Editing a nanobody against a bacterial Fic family protein

The target is a bacterial Fic family protein: MSEKRELKETLLFEKNHRIHGGIYHKMQVDFAYNSNHIEGSRLTHEQTCYIFETQSVDGAVFVNDVFETANHFRCLDWVLDTISEPLSEEYVKQMHRILKAGLMTQQNPEVVIGDYKKYANVVGGIETAKPGEVSAQMAQLLQTYQNLQQPDFYEIAWFHMAFEKIHPFYDGNGRVGRLLLLKMCLENDIVPFYINSESKMFYYAGLKEWQTQGKPNRLLDVFLSMQDDMKAVLDYFEIDYDHTETTASTLAEQHKKWKL

The starting nanobody, our first reference: QVQLVESGGGLVQAGGSLRLSCAASGVGLYASTIAWFRRAPGKEREFVAYISAGDGSTEYTDSVKGRFTISRDHAKNTVSLQMNSLRPEDTAVYYCAKRIQGFSETHYVWGQGTRVTVSA

Predicted starting complex, target first:
């Protein structure tokens, strides 16, 4: 057994003991900053770090950006506390409740927190599931995942692509989907990753290409690249992980029989 | 950990051209910031050029501006450095470097390097 620490155990230990400057602190800040920034948050990385460390803000900021940041911290903590819980519709809806809690958009009649959307929408020029179809499509997606004996990197990426195609909530689907990536990685002992907000256009292009053409390679390349960067961070913190390497082409070839 | 592999180095006469290429084993360079550095004999590694993951913007050290061009090939998942009007002072080992996210200071994963020799 390696003398290096195990990721899940280290994250839980540091969370429960409020350790600063470790992998838990870094993942909380970097995941929240990048995921919220992809969705249009105007908070800087320094501001995100300051909120995490002090539970306060300095200067003039947009209130919902602060709430979204704090909610992301709470939701990531909840994911860590529930790694052993199986994914379910209830789990996904609870994640949405935590992420959208207390936002200043609550008086909008289109806002549905912790339940599926009531109005049709379009994302990036692509039609998503219609409100009447969402429950059936989410149930099927989750059943497909639950039936996997040992979900691998490809199957987790596929789930993310399919989840974002369904787009089950009025808003917050991107953040929910990316936190579900984290949950699925941790529960399957796969090194987690976040999408660098600078690379969001490649991430969106990869999603679109898979959703419209069935071509997974661009999204897989983005995910594998972000995961490799996380492995360097884990090395810095002396955290052990599986060093097996793969490529988008290898994963795609191994999973040619997958259908959408 | 990704492994970067440079190619295209060799011996060339002054005024000639070379095209260096950088590829990754394992993961692609599709959405990564990639830089080229070089190390001349007896000198420290110096920055040559980079191409940003974000908007694809490029930067060059002054001594190569107008002569070197960095570009990305999304189809081949490679990054290239086109080196024109080569001079003897361009003689160096050229390294491809991938920027790693998640560090406050700039961190790179480095290739092994490819040797470029420019004869007078």
């Amino acid at each position: 057994m390696s003398e290096k620490r195990e990721l899940k155990e280290t994250l839980l230990f540091e969370k429960n003991h409020r350790i600063h400057g470790g992998i838990y602190h870094k993942m909380q800040v970097d995941f929240a900053y990048n995921s919220n920034h992809i969705e249009g948050s105007r908070l800087t990385h320094e501001q995100t770090c300051y909120i995490f460390e002090t539970q306060s803000v300095d200067g003039a900021v947009f209130v919902n950006d602060v709430f979204e940041t704090a909610n992301h911290f709470r939701c990531l903590d909840w994911v860590l506390d529930t790694i052993s819980e199986p994914l379910s519709e209830e789990y996904v809806k609870q994640m949405h409740r935590i992420l959208k809690a207390g936002l200043m958009t609550q008086q909008n009649p289109e806002v549905v927190i912790g339940d599926y959307k009531k109005y049709a929408n379009v994302v990036g020029g692509i039609e998503t599931a219609k409100p009447g179809e969402v429950s059936a499509q989410m149930a099927q997606l989750l059943q497909t995942y639950q039936n996997l004996q040992q979900p691998d990197f490809y199957e987790i990426a596929w789930f993310h692509m399919a989840f974002e195609k369904i787009h089950p909530f009025y808003d917050g689907n991107g953040r929910v989907g990316r936190l579900l990536l984290l949950k699925m990685c941790l529960e399957n002992d796969i090194v987690p990753f976040y999408i660098n907000s600078e690379s969001k256009m490649f991430y969106y292009a990869g999603l679109k290409e898979w959703q419209t053409q069935g071509k997974p390679n661009r999204l897989l390349d983005v995910f594998l690249s972000m995961q490799d960067d996380m492995k360097a961070v884990l090395d810095y913190f002396e955290i052990d992980y599986d060093h097996t390497e793969t490529t988008a082409s290898t994963l795609a070839e191994q999973h040619k029989k997958w259908k959408l | 950990q990704v492994q970067l592999v440079e190619s295209g180095g060799g011996l060339v006469q002054a005024g000639g051209s070379l095209r260096l290429s950088c590829a990754a084993s394992g993961v692609g360079l599709y959405a990564s910031t990639i830089a080229w550095f070089r190390r001349a004999p007896g000198k420290e590694r110096e920055f040559v050029a980079y191409i940003s993951a974000g908007d694809g913007s490029t930067e060059y050290t002054d001594s190569v501006k107008g002569r070197f061009t960095i570009s990305r090939d999304h189809a081949k998942n490679t990054v290239s450095l086109q080196m024109n009007s080569l001079r003897p002072e361009d003689t160096a080992v050229y390294y491809c470097a991938k920027r790693i996210q998640g560090f406050s200071e700039t961190h790179y994963v480095w290739g092994q390097g490819t040797r470029v020799t420019v004869s007078a």

All structures and effects on binding described here are computed predictions, not measurements.

Round 1. A53Y+F103V changes two of the nanobody's binding loops. A53 in CDR2 only grazes target E198, S199 and F202, while F103 in CDR3 rests against target A232, V233 and Y236. The variant ranks far lower than the reference, and the prediction cannot place it reliably. Valine may be too short to cover that nonpolar patch, or tyrosine may crowd the space around CDR2.

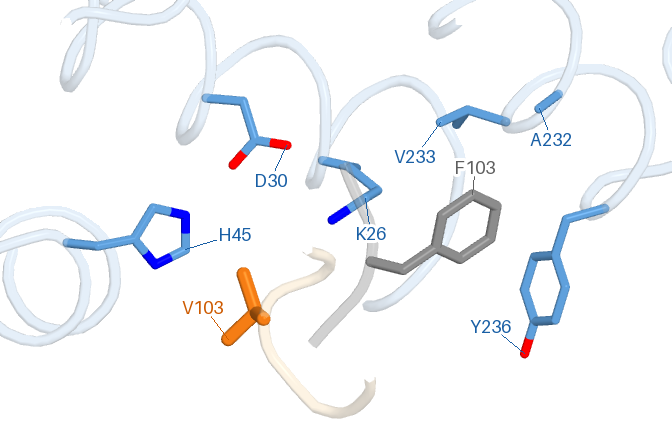
F103V near target A232, V233 and Y236, with the old side chain in gray, the new one in orange and target residues in blue. The close-ups each come from a single predicted structure, whose polar contacts are dashed; the text follows the consensus of the predictions, so the two can differ.

Round 2. Y30S+Q101E replaces two well-connected residues. Y30 in CDR1 lies against target F202, R218 and V222 and hydrogen bonds to R218. Q101 in CDR3 hydrogen bonds with target Y194, N196 and D229. This pair ranks far lower, with no dependable binding geometry. Serine gives up the aromatic surface, and glutamate brings a negative charge near the target's acidic D229, so either could be responsible.

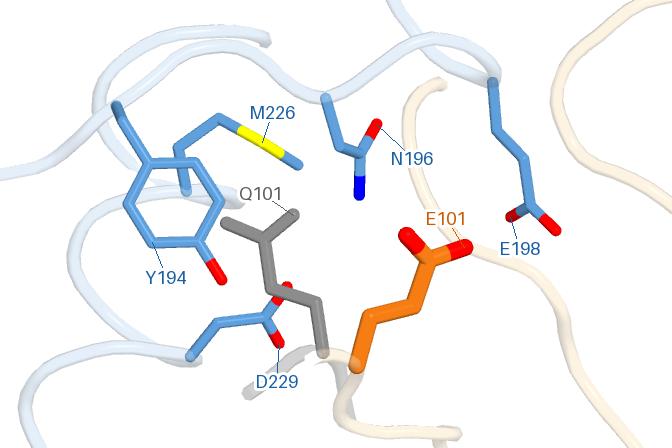
Q101E beside target Y194, N196 and D229.

Round 3. In A31Y+K98N, the CDR1 alanine touches target F202 and makes a backbone hydrogen bond to S199, while the CDR3 lysine forms a salt bridge with target D229. The result ranks much lower than the reference, and its placement is uncertain. Asparagine cannot supply the lysine's positive charge, and a rigid tyrosine ring may be too large for the alanine's site.

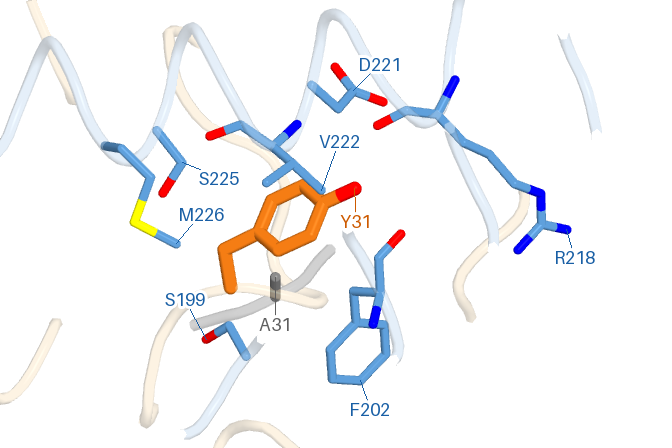
A31Y among target S199, F202, V222 and M226.

Round 4. G54I+F103L alters a CDR2 glycine that skims target E198 and F202, along with the ring that covers target A232, V233 and Y236. It ranks far lower, and no convincing complex emerges. Leucine is still hydrophobic, so the shape of the ring may matter, but replacing a flexible glycine with branched isoleucine could equally strain CDR2.

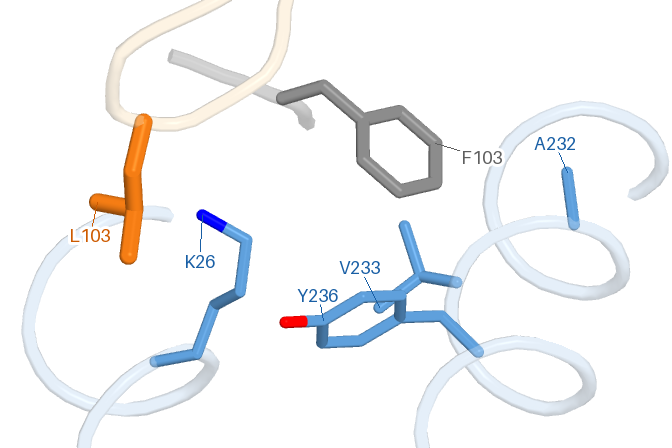
F103L with target K26, A232, V233 and Y236.

Round 5. G26A+G102R gives side chains to two glycines. The nanobody's G26 in CDR1 lightly touches the target loop from E245 to T247, and its G102 in CDR3 makes a backbone hydrogen bond to target K26. The design ranks far below the reference, with no trustworthy contacts to inspect. One possibility is repulsion between arginine and the target's lysine; another is lost flexibility in CDR1.

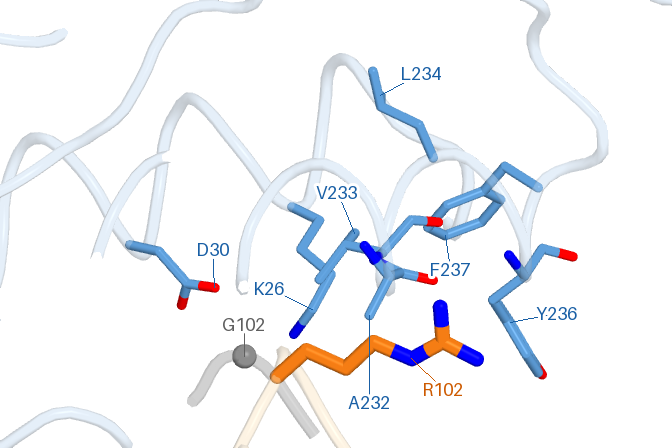
G102R near target K26, V233, Y236 and F237.

Round 6. V27F+G28K edits neighbors in CDR1. V27 sits against target L224 and D228, and G28 brushes D221 and S225 on the same target helix. Together they rank far lower, leaving the binding arrangement unresolved. Lysine would seem to suit the nearby aspartate, whereas phenylalanine may overfill the valine's space, but this round cannot separate the two effects.

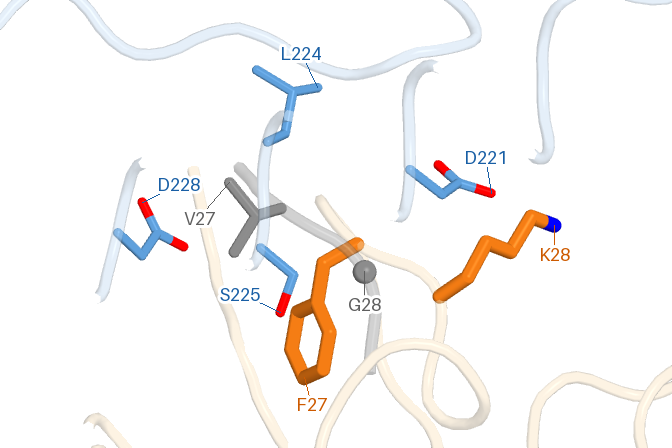
V27F+G28K alongside target D221, L224, S225 and D228.

Round 7. Y30H+I100F swaps the tyrosine that meets target F202, R218 and V222, and the CDR3 isoleucine that leans on target D229 and A232. The variant ranks much lower and has no reliable position on the target. Histidine offers a smaller, more polar ring, while phenylalanine may need more room than the helix surface allows.

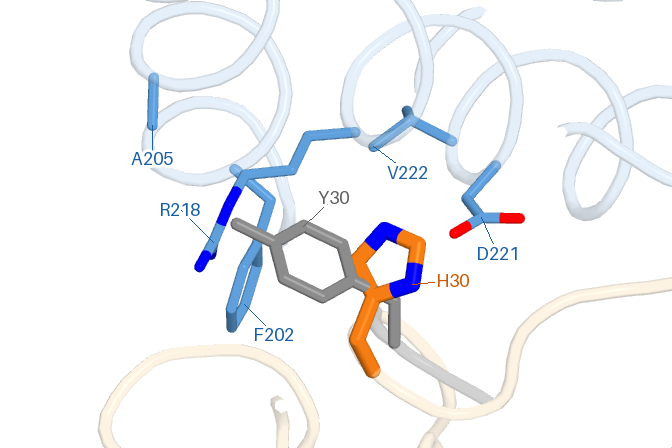
Y30H beside target F202, R218 and V222.

Round 8. A31T+S32Q enlarges two small CDR1 residues. A31 contacts target S199 and F202, and S32 hydrogen bonds to target S225. Compared with the reference, the pair ranks far lower, and the predicted complex is too uncertain to read. Glutamine may overshoot the serine's short hydrogen bond, and threonine brings a hydroxyl into fairly nonpolar surroundings.

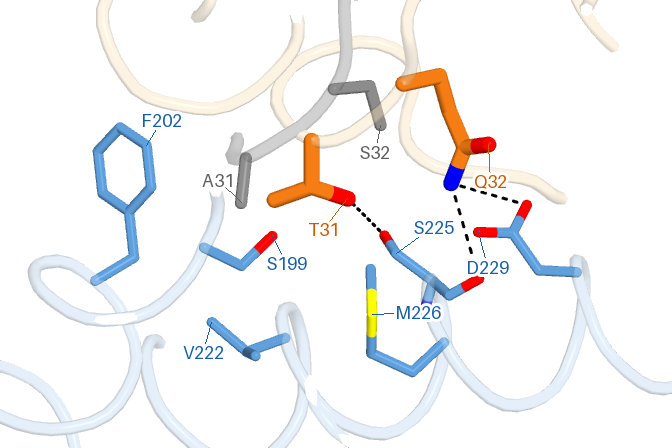
A31T+S32Q with target S199, F202, S225 and M226.

Round 9. V27I+G28L adds hydrophobic bulk where V27 meets target L224 and D228 and G28 passes close to target D221 and S225. It ranks far lower, without a credible bound arrangement. Isoleucine adds only one carbon, so a greasy leucine facing polar target residues is the more obvious suspect, though neither edit is tested alone.

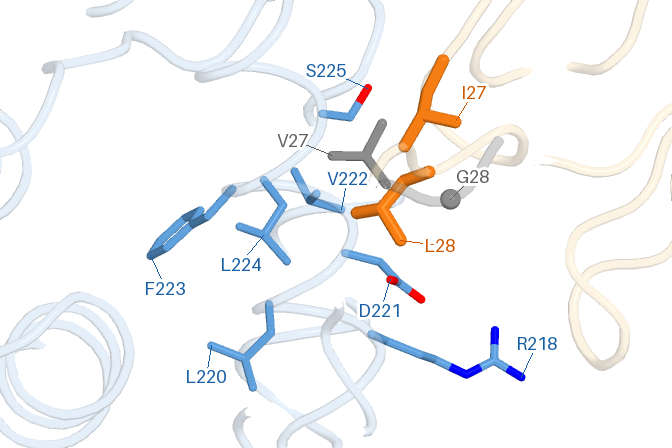
V27I+G28L near target D221, L224 and S225.

Round 10. Y30L+Q101Y removes one aromatic ring and introduces another. Y30 engages target F202, R218 and V222, while Q101 bonds with target Y194, N196 and D229. The combination ranks much lower and cannot be placed with confidence. Leucine has no hydroxyl to offer the target's arginine, and tyrosine is unlikely to reproduce the bonding geometry of a glutamine amide.

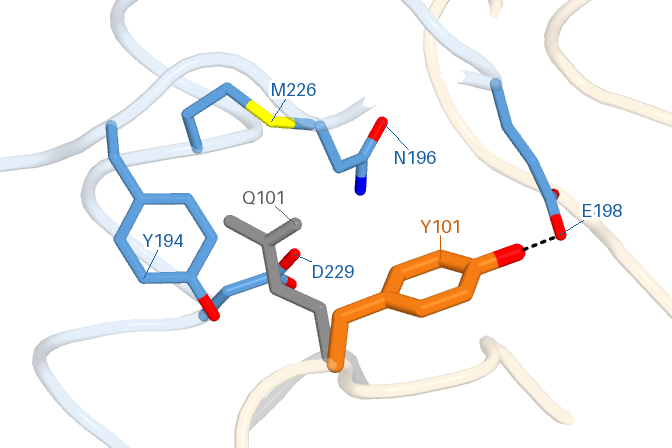
Q101Y among target Y194, N196, M226 and D229.

Round 11. Y30P+R99K changes the tyrosine on target F202, R218 and V222, plus a CDR3 arginine in marginal contact with target D229. This design ranks far lower, and its contacts cannot be trusted. Since lysine preserves the charge, proline seems the likelier cause: it removes the aromatic ring and restricts the CDR1 backbone.

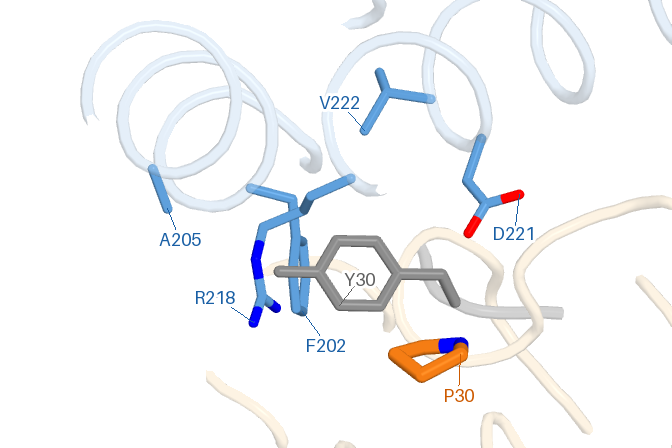
Y30P next to target F202, R218 and V222.

Round 12. G28R+Q101E puts charges at the glycine that skirts target D221 and S225 and the glutamine bonded to target Y194, N196 and D229. It ranks far lower, with no well-defined complex, so the starting design remains the reference. Q101E also features in round 2, which fits repulsion from target D229, although a second edit accompanies it both times.

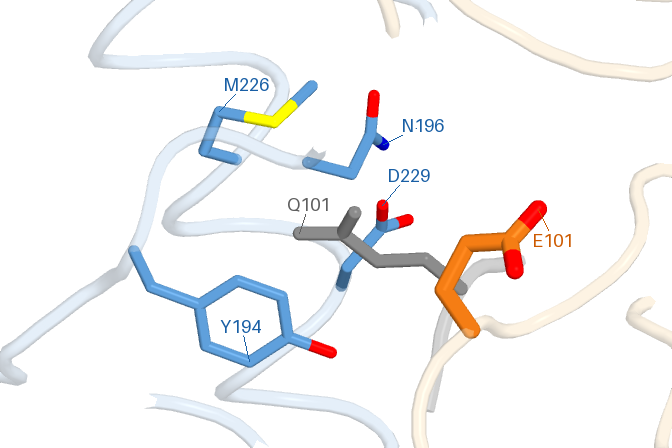
Q101E with target Y194, N196, M226 and D229.

Round 13. G28K+G102I replaces the CDR1 glycine near target D221 and S225 and the CDR3 glycine whose backbone bonds to target K26. The variant ranks higher and becomes the reference. K28 lies against target D221 and makes a backbone hydrogen bond to S225, while I102 nestles among target K26, V233, Y236 and F237. The nanobody also shifts: K98 gains a salt bridge to target D228, Q101 takes over the backbone bond to target K26, and F103 reaches target G21. In exchange, Y30 leaves target R218 and A31 loses its bond to target S199. Filling a hydrophobic patch and bringing lysine to an acidic helix could both help. G28K is evidently tolerated here, which points toward V27F in round 6 without proving it responsible.

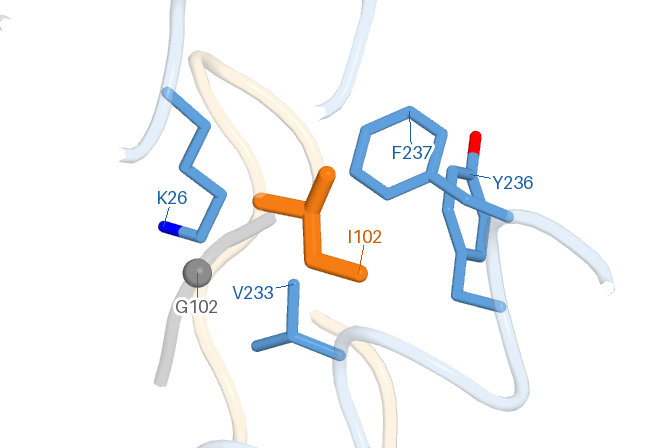
G102I among target K26, V233, Y236 and F237.

Round 14. A31V+K98R+E105F makes three edits. In the current reference, A31 only brushes target N196, S199, S225, M226 and D229. K98 pairs with target D228 and D229, and E105 in CDR3 hydrogen bonds to target Y236. This trio ranks far higher, and all three edits carry forward. V31 presses against target S225 and M226 and makes a backbone bond to N196. R98 keeps both salt bridges, while F105 finds no consistent partner. Elsewhere, K28 gains a salt bridge to target D221 and I102 settles against target V233, though V27 loses target L224. Better filling at position 31 is a plausible explanation, but the credit cannot be divided, and the contacts reveal no benefit from F105.

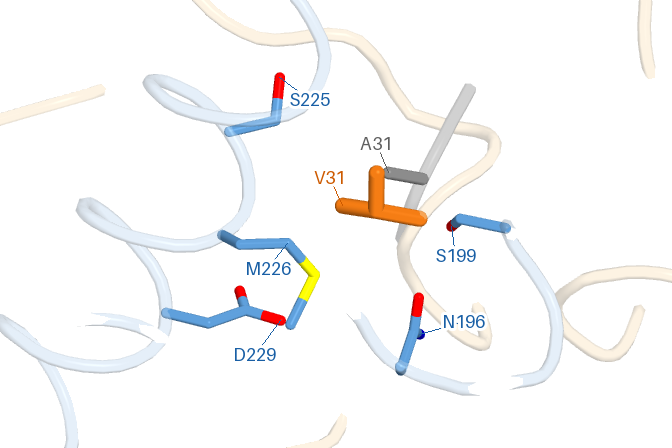
A31V beside target N196, S225 and M226.

Round 15. K28Q+I102Y exchanges the lysine that pairs with target D221 and the isoleucine seated among target K26, V233, Y236 and F237. It ranks far lower, with no reliable placement, and the reference keeps K28 and I102. Neutral glutamine cannot form the salt bridge, and tyrosine may be too long or too polar for the isoleucine's site.

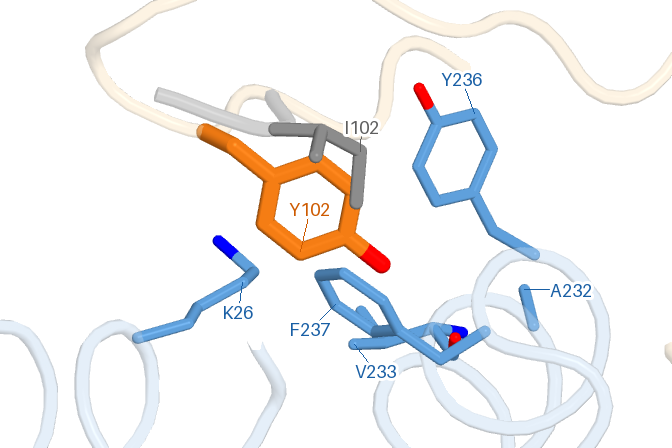
I102Y near target K26, V233, Y236 and F237.

Round 16. V31L+R98K lengthens the valine that touches target S225 and M226 and restores lysine opposite target D228 and D229. Ranking higher, this design takes over as the reference. L31 gives up the backbone bond to target N196 but now spans F202, V222, S225 and M226, and K98 retains both salt bridges. Framework Q1 loses a backbone bond to target E245, and A53 parts from target E198. With the charge pairing preserved, leucine's longer reach into the hydrophobic pocket is the likelier source of the gain.

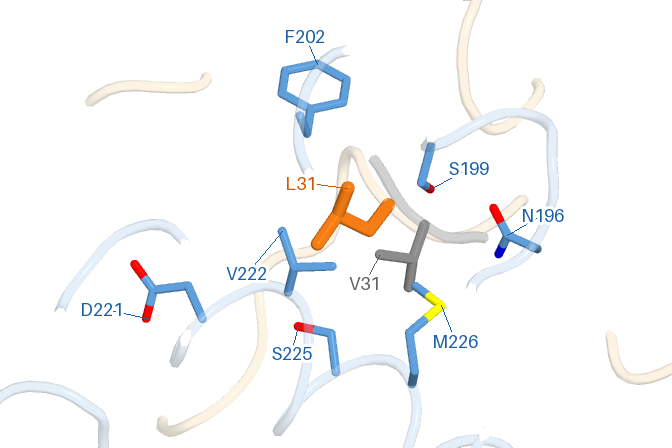
V31L among target F202, V222, S225 and M226.

Round 17. L31T+F105M edits the leucine in that pocket and F105, which in this reference rests on target Y236. The pair ranks far lower and is not kept. T31 still touches target S225 and M226 and regains the backbone bond to N196, but it misses F202 and V222. M105 stays against target Y236. Q1 trades its bond to target D228 for one to E245, and A53 returns to target E198. Threonine's shorter, more polar side chain probably serves the pocket poorly, although losing the ring at 105 may contribute.

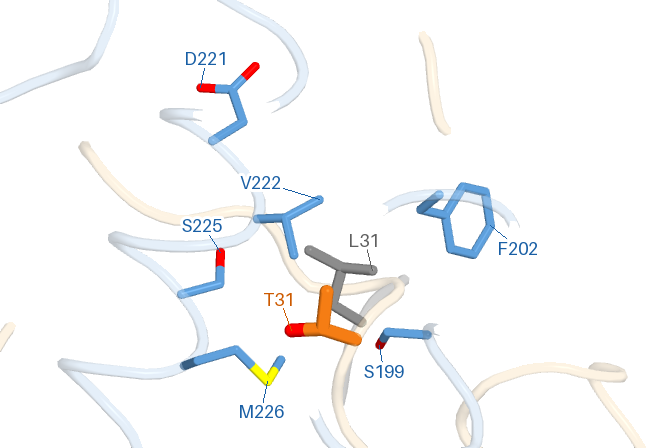
L31T with target F202, V222, S225 and M226.

The best design comes from round 16. It carries G28K+A31L+G102I+E105F, ranks far higher than the start and has a confidently predicted interface. Its sequence is: QVQLVESGGGLVQAGGSLRLSCAASGVKLYLSTIAWFRRAPGKEREFVAYISAGDGSTEYTDSVKGRFTISRDHAKNTVSLQMNSLRPEDTAVYYCAKRIQIFSFTHYVWGQGTRVTVSA

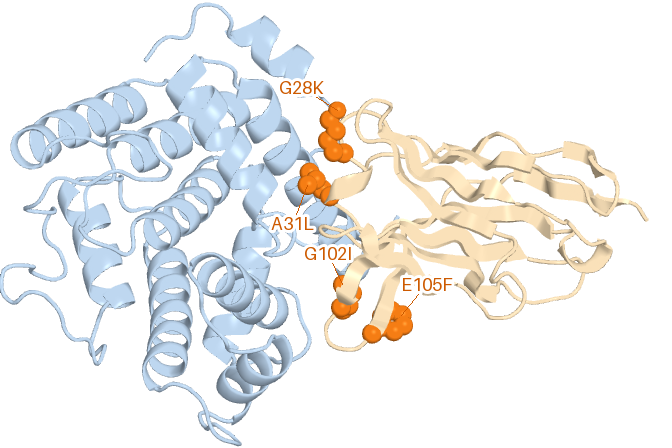
The whole final complex, with the target in pale blue, the nanobody in pale orange and side chains that differ from the start as orange spheres.

The predictions favor a binder that matches the acidic residues of the target helix running from D221 to F237 and fills the nonpolar patches beside them. Positive side chains supply the first part: K28 pairs with target D221, and K98 with target D228 and D229, where arginine makes the same bridges. Aliphatic side chains supply the second: leucine at 31 reaches target F202, V222 and M226, and isoleucine at 102 covers target V233, Y236 and F237.

Around these, the favored design keeps compact hydrophobic residues, V27 and I100, against the helix, with framework Q1 and V2 meeting target D228. Rings line the edges: Y30 on target F202, F103 on target G21, H25 and K26, and F105 and H107 on target Y236. Q101 adds a backbone hydrogen bond to target K26.

Predicted binding is poorer in designs that remove the positive charge at binder positions 28 or 98, put glutamate or tyrosine at 101, put threonine at 31, or replace Y30 or F103. The same goes for large aromatic rings at 27, 31, 100 or 102. Because every edit comes with at least one other, these preferences are inferred from combinations and remain tentative for any single residue.